Mutational analysis of a minibinder against a bacterial VOC family protein

The target is a bacterial protein of the vicinal oxygen chelate (VOC) family, and the sequence used may represent a single domain. The binding site comprises an exposed β-strand, the loop leading into it, and an adjacent, largely hydrophobic surface formed by a helix and neighbouring strands.

Target sequence: ATDSGTFHDFTFTPGVSMIVSCRDQEEIDRYWAGLSAVPEAERCGWCVDRWGVSWQVVPYNIAELMADAATRDKILHMGKIDLTKL

Starting binder, 94 residues: MAKKEPKIEIQITLSKDMTIKELIKYLEKNLKAVSKAPISKKQARRAKRILRAIIRFLRRLQKRNPKMTAKEIQAELKKFFKEKGWSPQLELIQ

Predicted structure:
Amino acid sequence: ATDSGTFHDFTFTPGVSMIVSCRDQEEIDRYWAGLSAVPEAERCGWCVDRWGVSWQVVPYNIAELMADAATRDKILHMGKIDLTKL
Amino acid sequence: MAKKEPKIEIQITLSKDMTIKELIKYLEKNLKAVSKAPISKKQARRAKRILRAIIRFLRRLQKRNPKMTAKEIQAELKKFFKEKGWSPQLELIQ
């Protein structure tokens, strides 16, 4: 992996994760607040709950957002995804 | 009007050296955790149903070929998901 490979490394960590595809920022904020328990694991909409399970709390159109390079770069520097900063 | 809650989807990421046994272990960990997560009972029930179906399928594969490679596991899971009409995310990394 390259420097850009850090997002690939944790986005594609071997194992099983669960995805919440949120419709708006209210849902993102609510699920993130309930699920994220490990601050140092917070990246690009990924978090780890208090039982060690990986979650993705992402907007429903995350694939479309990640296809645009400028938007992707912004998301890659976030923990919880904040749609108002895109 | 009631706002529909999001469905909980599952992502499986295989490394090239992952065994069926290890994958089942990951799935079982997620199955246990789903009941404790701050999600609705409906969300948890659906997620558990899917996780259990995947585990059951993998156990059948394990009996048939316990040394199945990750690439073979991926191919079998793709067929299984297609037959079920499910679209979970399934990735194989080097």

In the starting design, the binder's first strand pairs with the target backbone at Gly15, Ser17 and Ile19. Its first helix and the following loop cover target Val16, Met18, Trp51, Val53 and Trp55, and its C-terminal strand lies near target Phe12. All structures and binding effects described here are computational predictions, not measurements. Each candidate is made from the running best and compared with it, and mutations always refer to the binder.

(1) The first candidate changes Lys3 to Gln, Glu9 to Phe and Pro38 to Thr. Lys3 forms salt bridges with target Asp24 and Glu26, Glu9 pairs with the backbone of target Ile19, and Pro38 rests on target Gly34 and Leu35. Predicted binding is essentially unchanged, so the starting design stays the running best. Gln3 loses the salt bridges, while Phe9 keeps the pairing and lies against target Ile19 and Ser21. Thr38 leaves target Leu35 but hydrogen-bonds to the Gly34 backbone. These gains and losses may cancel, or each may matter little.

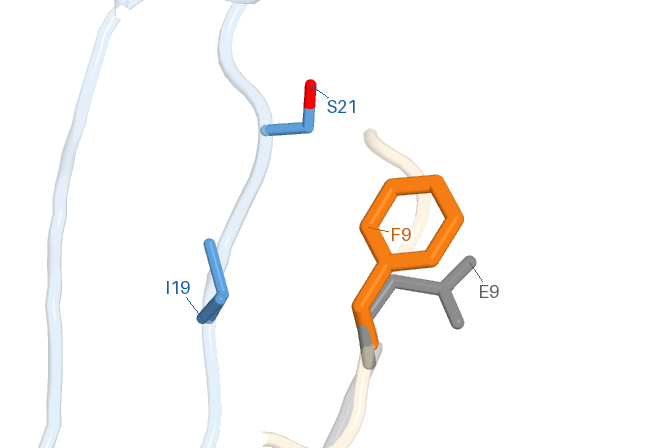
Glu9 to Phe beside target Ile19 and Ser21, with the old side chain in gray, the new one in orange and target residues in blue. In every panel, a dashed line is a polar contact in that particular model; some don't hold up in repeat predictions, and the text doesn't count them.

(2) Glu5 is mutated to Asp, Leu27 to Phe and Gln43 to Lys. Glu5 has no persistent target contact, Leu27 sits against target Val16, and Gln43 hydrogen-bonds to target Tyr31. By the model, this candidate is far less likely to bind, and it is discarded. Asp5 and Lys43 make no stable contact. Phe27 still meets target Val16, but binder Pro6 and Ile8 both lose target Val20. An aromatic ring may be too bulky where the helix meets the target strand, although the three mutations cannot be separated.

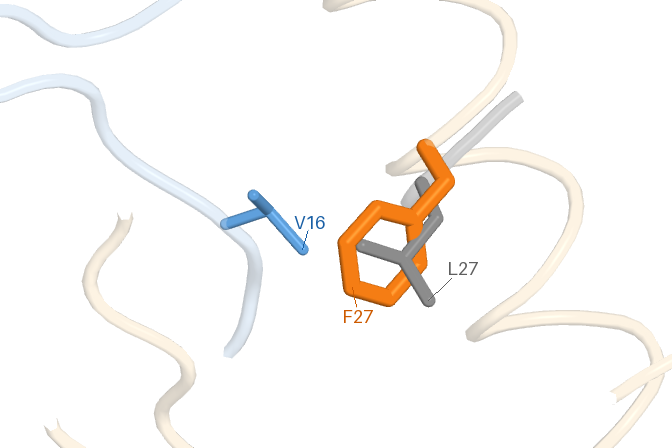
Leu27 to Phe, shown with target Val16.

(3) This candidate combines Thr13 to Val, Glu91 to Ile and Gln94 to Asn. Thr13 touches target Pro14 and pairs with the Gly15 backbone, whereas the other two residues have no lasting target contact. It is expected to be a stronger binder and becomes the running best, carrying all three mutations forward. Val13 retains the pairing and now nestles against target Phe12, Thr13 and Pro14. Asn94 hydrogen-bonds to the backbone of target Phe12, and Ile91 makes no steady contact. Exchanging a hydroxyl for a methyl plausibly suits this nonpolar loop, but the gain can be assigned only to the set.

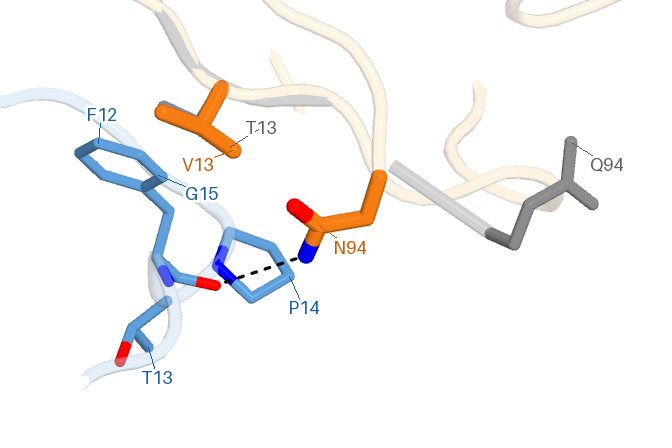
Thr13 to Val and Gln94 to Asn, with target Phe12, Thr13, Pro14 and Gly15.

(4) Lys3 is changed to Leu, Met18 to Tyr and Gln43 to Gly. Here Lys3 forms a salt bridge with target Glu26 while lying near the like-charged Arg30. Binder Met18 grazes target Pro14 and Gly15, and Gln43 both hydrogen-bonds to and leans on target Tyr31. Predicted binding is much weaker, and the mutations are dropped. Tyr18 reaches target Pro14, but Leu3 and Gly43 hold no contacts. Binder Val13 also loses target Phe12 and Thr13, and Ile8 loses target Trp55. The tyrosine may crowd the loop, or the glycine may destabilize the binder's second helix.

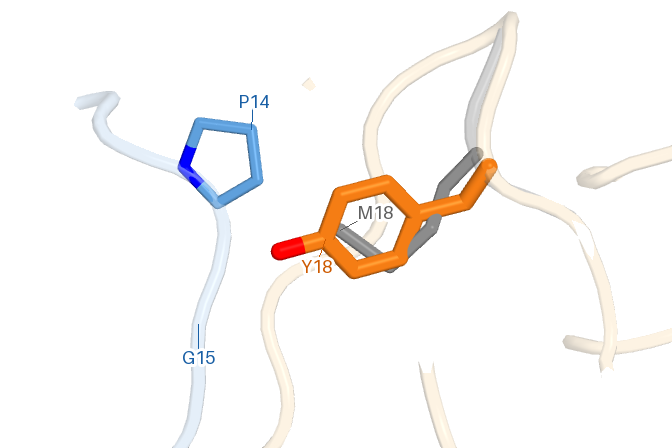
Met18 to Tyr, shown with target Pro14 and Gly15.

(5) Ala37, a loop residue resting on target Trp55, is mutated to Glu. The candidate is about as likely to bind, by the model, and is not retained. Glu37 lies against both Trp51 and Trp55 of the target but brings its carboxylate near target Asp49. Charge repulsion may offset the extra contact.

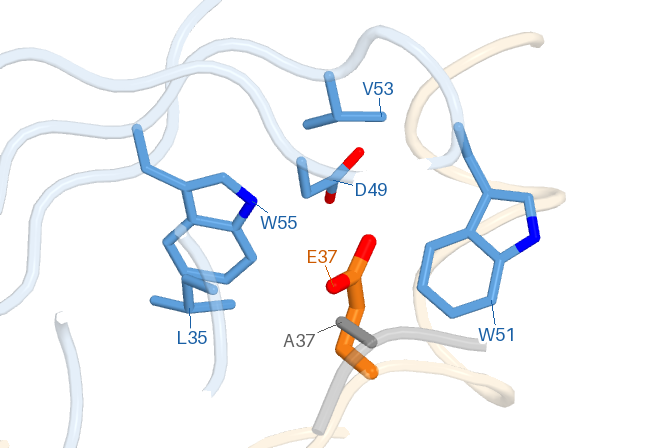
Ala37 to Glu among target Leu35, Asp49, Trp51, Val53 and Trp55.

(6) The single mutation Lys36 to Asn alters a helix residue that lies against target Trp51. Predicted binding stays about the same, as does the running best. Asn36 keeps the contact, suggesting that neither the length nor the charge of lysine is needed. Binder Asn94 loses its hydrogen bond to target Phe12 in this model, so that bond may also be dispensable.

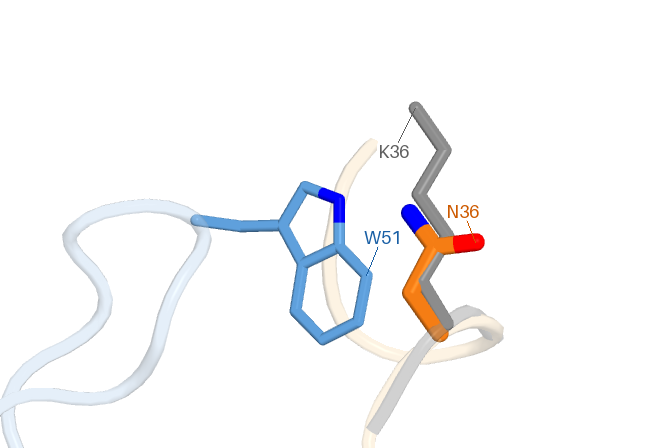
Lys36 to Asn beside target Trp51.

(7) Glu9 to Phe is combined with Ile12 to Val and Ile39 to Gln. Glu9 pairs with target Ile19, Ile12 brushes target Gly15 and Val16, and Ile39 contacts target Trp55. The result is expected to be a much weaker binder and is set aside. Phe9 and Val12 preserve the earlier contacts, but Gln39 only skims the tryptophan. Binder Ile8 also loses target Trp55, and Val13 loses target Phe12 and Pro14. Because Phe9 was tolerated in candidate 1, the likelier causes are the smaller residue at 12 or the polar one at 39, either of which could loosen hydrophobic packing.

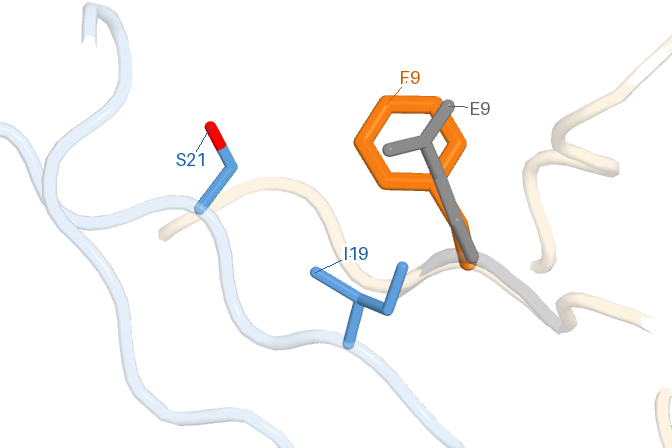
Glu9 to Phe, with target Ile19 and Ser21.

(8) Ala47, in the second helix and without a persistent target contact, is mutated to Leu. The model finds this candidate more likely to bind, and it becomes the running best. Leu47 itself only just reaches target Met18. Elsewhere, binder Lys7 pairs with the backbone of target Ser21, Ile8 moves from target Trp55 to Val20, and Lys29 regains target Val53. Binder Ile39 loses target Trp55, and Gln43 loses its hydrogen bond to target Tyr31. The gain belongs to this one mutation, but its direct contact explains little. The leucine may fill space behind the binding face and adjust how the strand sits.

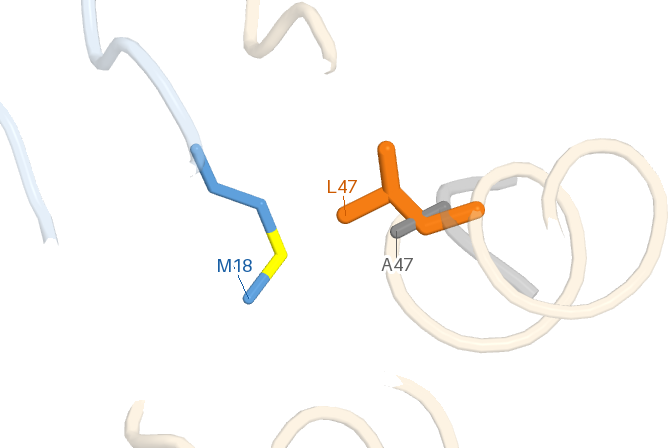
Ala47 to Leu, shown with target Met18.

(9) Lys3, which has no stable target contact in the current running best, is shortened to Ala. There is no appreciable change in predicted binding, and the lysine is kept. Ala3 is likewise unengaged, which suggests that the salt bridges seen in earlier models are not needed in this design.

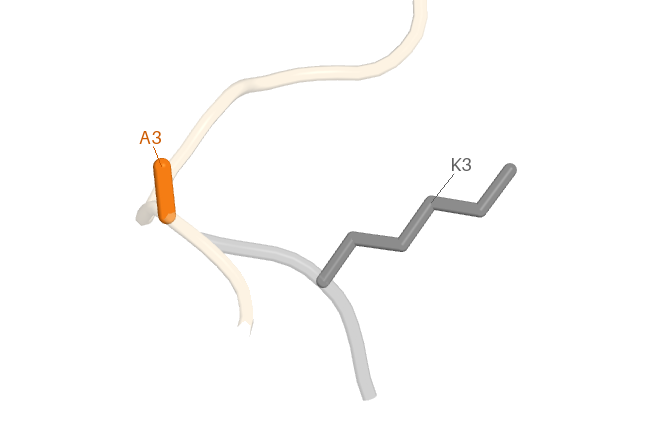
Lys3 to Ala, with the old binder laid onto the new pose and no target residue close enough to be drawn.

(10) Lys4, in marginal contact with target Arg23 and Glu27, is mutated to Asn. The candidate is expected to bind about as well as the running best and does not replace it. Asn4 gains a backbone-mediated hydrogen bond with target Arg23. Such a bond at the exposed edge of a site probably competes with water and adds little.

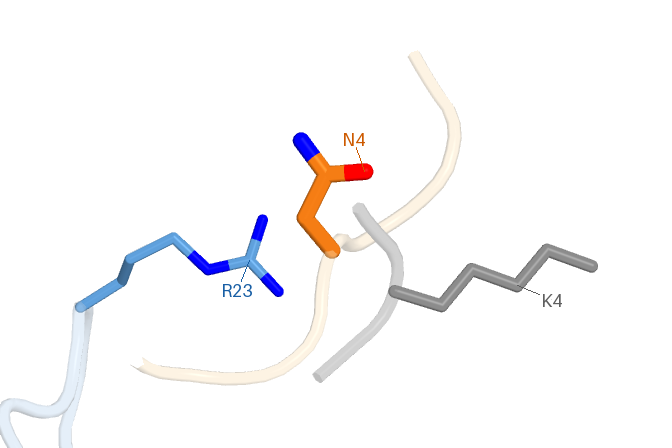
Lys4 to Asn beside target Arg23.

(11) Lys4 to Asn is now accompanied by Ile8 to Val and Ile73 to Leu. Lys4 grazes target Arg23 and Glu27, Ile8 rests on target Val20, and Ile73 in the third helix has no steady target contact. Predicted binding is comparable, and none of the mutations is adopted. Asn4 makes only glancing contact this time, and Leu73 stays off the interface. Val8 still meets target Val20, so a smaller β-branched side chain appears sufficient.

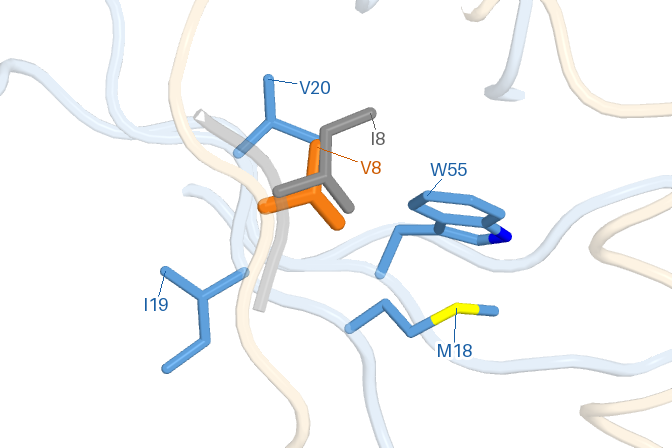
Ile8 to Val, with target Met18, Ile19, Val20 and Trp55.

(12) The mutations are Lys4 to Arg, Glu9 to Asp and Ile39 to Leu. Lys4 lightly touches target Arg23 and Glu27, Glu9 pairs with target Ile19, and Ile39 now only brushes target Tyr31. By the model, the candidate is neither more nor less likely to bind, leaving the running best in place. Arg4 remains peripheral, and Leu39 reaches target Trp55. Asp9 keeps the pairing, as expected for an interaction made through the backbone.

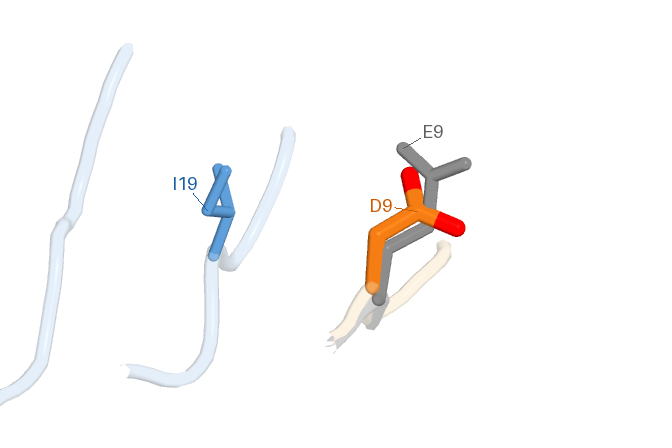
Glu9 to Asp, shown with target Ile19.

(13) Lys7 is changed to Arg, Gln11 to Ser and Leu92 to Phe. Lys7 pairs with the backbone of target Ser21, and Leu92 lies against target Phe12. Gln11 pairs with target Ser17, touches Ile19 and hydrogen-bonds to Gln56. Predicted binding is weaker, so the candidate is discarded. Both backbone pairings survive, but Ser11 no longer reaches target Gln56, and Phe92 leaves target Phe12 for Asp3 and Ser4. Either loss could account for the decline, even though binder Asn94 now leans on that phenylalanine.

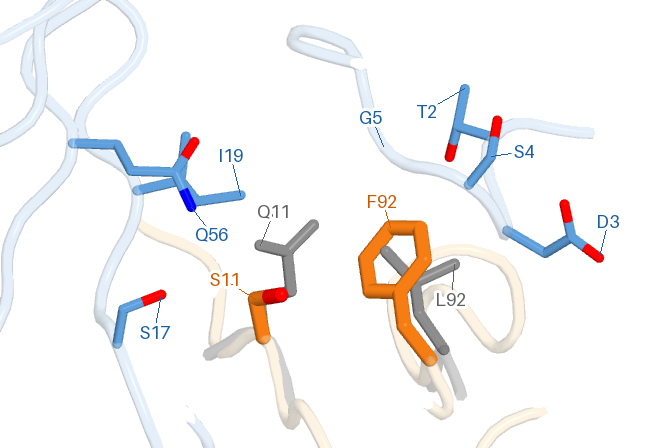
Gln11 to Ser and Leu92 to Phe, with target residues including Asp3, Ser4, Ser17, Ile19 and Gln56.

(14) Ile39, in slight contact with target Tyr31, is mutated to Leu on its own. The expected binding strength is about the same, and isoleucine is retained. As in candidate 12, Leu39 meets target Trp55, binder Gln43 recovers its hydrogen bond to target Tyr31, and Leu47 settles against target Met18. These added contacts evidently bring no net predicted benefit.

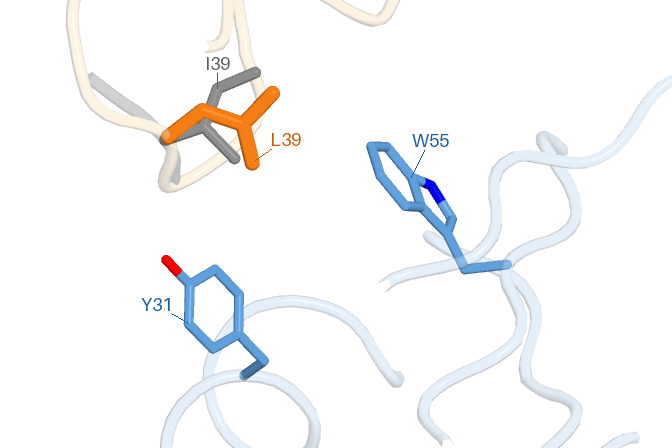
Ile39 to Leu, with target Tyr31 and Trp55.

(15) This candidate carries Lys7 to Tyr, Glu9 to Asn and Lys36 to Trp. Lys7 and Glu9 pair with the backbone of target Ser21 and Ile19, respectively, and Lys36 contacts target Trp51. The model rates it similarly likely to bind, and the running best stands. All three interactions persist. Positions 7 and 9 seem to contribute mainly through their backbone, and a large aromatic residue at 36 offers no apparent advantage.

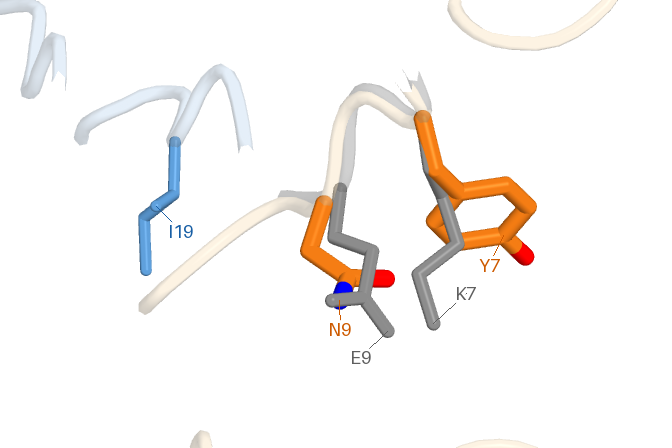
Lys7 to Tyr and Glu9 to Asn, shown with target Ile19.

(16) Glu5 is mutated to Lys, Pro6 to Leu and Leu92 to Phe. Glu5 skims target Tyr31, Pro6 sits on target Val20 and Tyr31, and Leu92 contacts target Phe12. A weaker binder is expected, and the mutations are not kept. Lys5 has no stable contact, while Leu6 keeps the proline's partners and adds target Cys22. Phe92 again leaves target Phe12 and only grazes Asp3. Its presence here and in candidate 13 makes it a suspect, although it is never tested alone, and losing the rigid proline could also contribute.

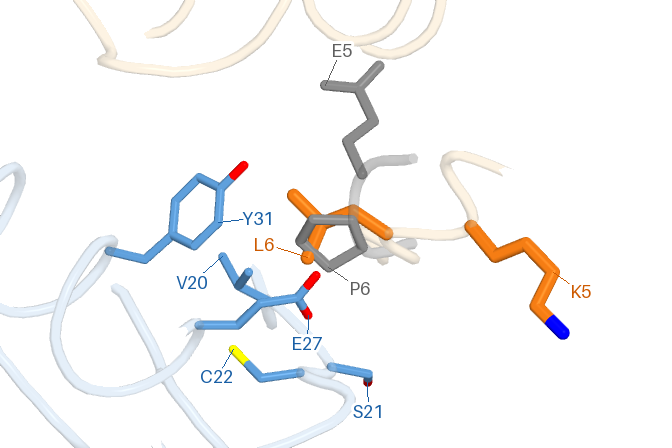
Pro6 to Leu and Glu5 to Lys, with target Val20, Ser21, Cys22, Glu27 and Tyr31.

(17) Leu27, the first-helix residue against target Val16, is mutated to Gln. Predicted binding is far weaker, and leucine is retained. Gln27 still touches the valine, but binder Val13 loses target Phe12 and Thr13, and Leu92 also loses target Phe12. A polar amide is probably costly in this hydrophobic spot and may disturb packing as far as the target loop. Taken with candidate 2, the result suggests that both the nonpolar character and the shape of leucine matter.

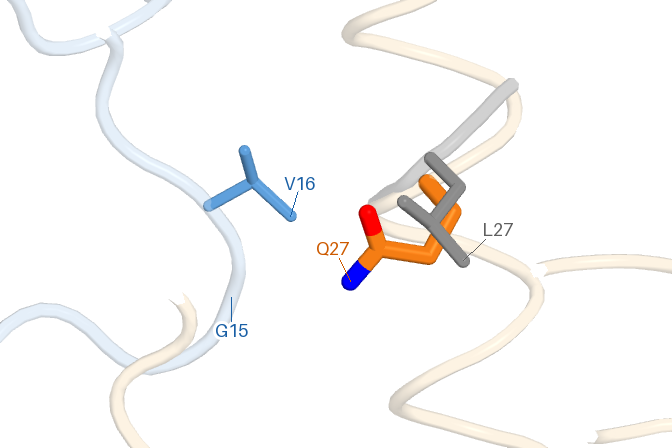
Leu27 to Gln beside target Gly15 and Val16.

The overall best design is candidate 8, which is predicted to bind more strongly than the start and has a confidently modelled interface. It carries Thr13 to Val, Ala47 to Leu, Glu91 to Ile and Gln94 to Asn.

Final binder sequence: MAKKEPKIEIQIVLSKDMTIKELIKYLEKNLKAVSKAPISKKQARRLKRILRAIIRFLRRLQKRNPKMTAKEIQAELKKFFKEKGWSPQLILIN

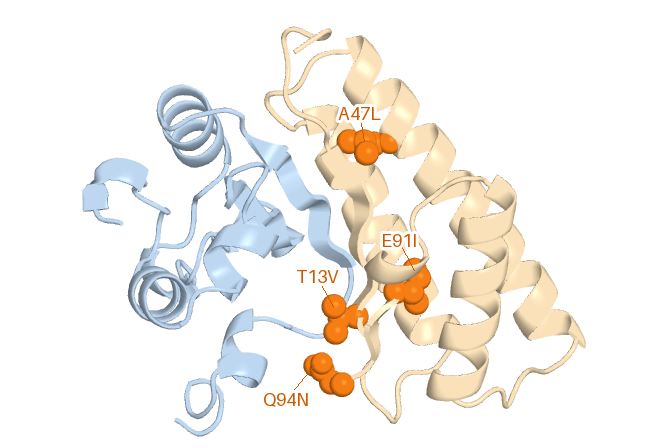
The final complex, with the target in pale blue, the binder in pale orange and side chains that differ from the start as orange spheres.

The predictions favor a binder whose residues 7, 9, 11 and 13 pair with the backbone of target Ser21, Ile19, Ser17 and Gly15, supported by closely fitting hydrophobic side chains. Leucine at 27 against target Val16 and leucine at 47 near target Met18 have the clearest support, since each is tested by a single mutation. Evidence from combined mutations also favors valine at 13 and leucine at 92 against the target's Phe12 loop, glutamine at 11 reaching target Gln56, and isoleucine or valine at 8 against target Val20.

Binder positions 3, 4, 7, 9 and 36 tolerate varied side chains, and extra contacts at the rim bring little predicted gain. The clearest change to avoid is a polar residue at 27. With less certainty, the models also disfavor phenylalanine at 27 or 92, a polar residue at 39, glycine at 43, and changes that pull Val13 away from the target loop.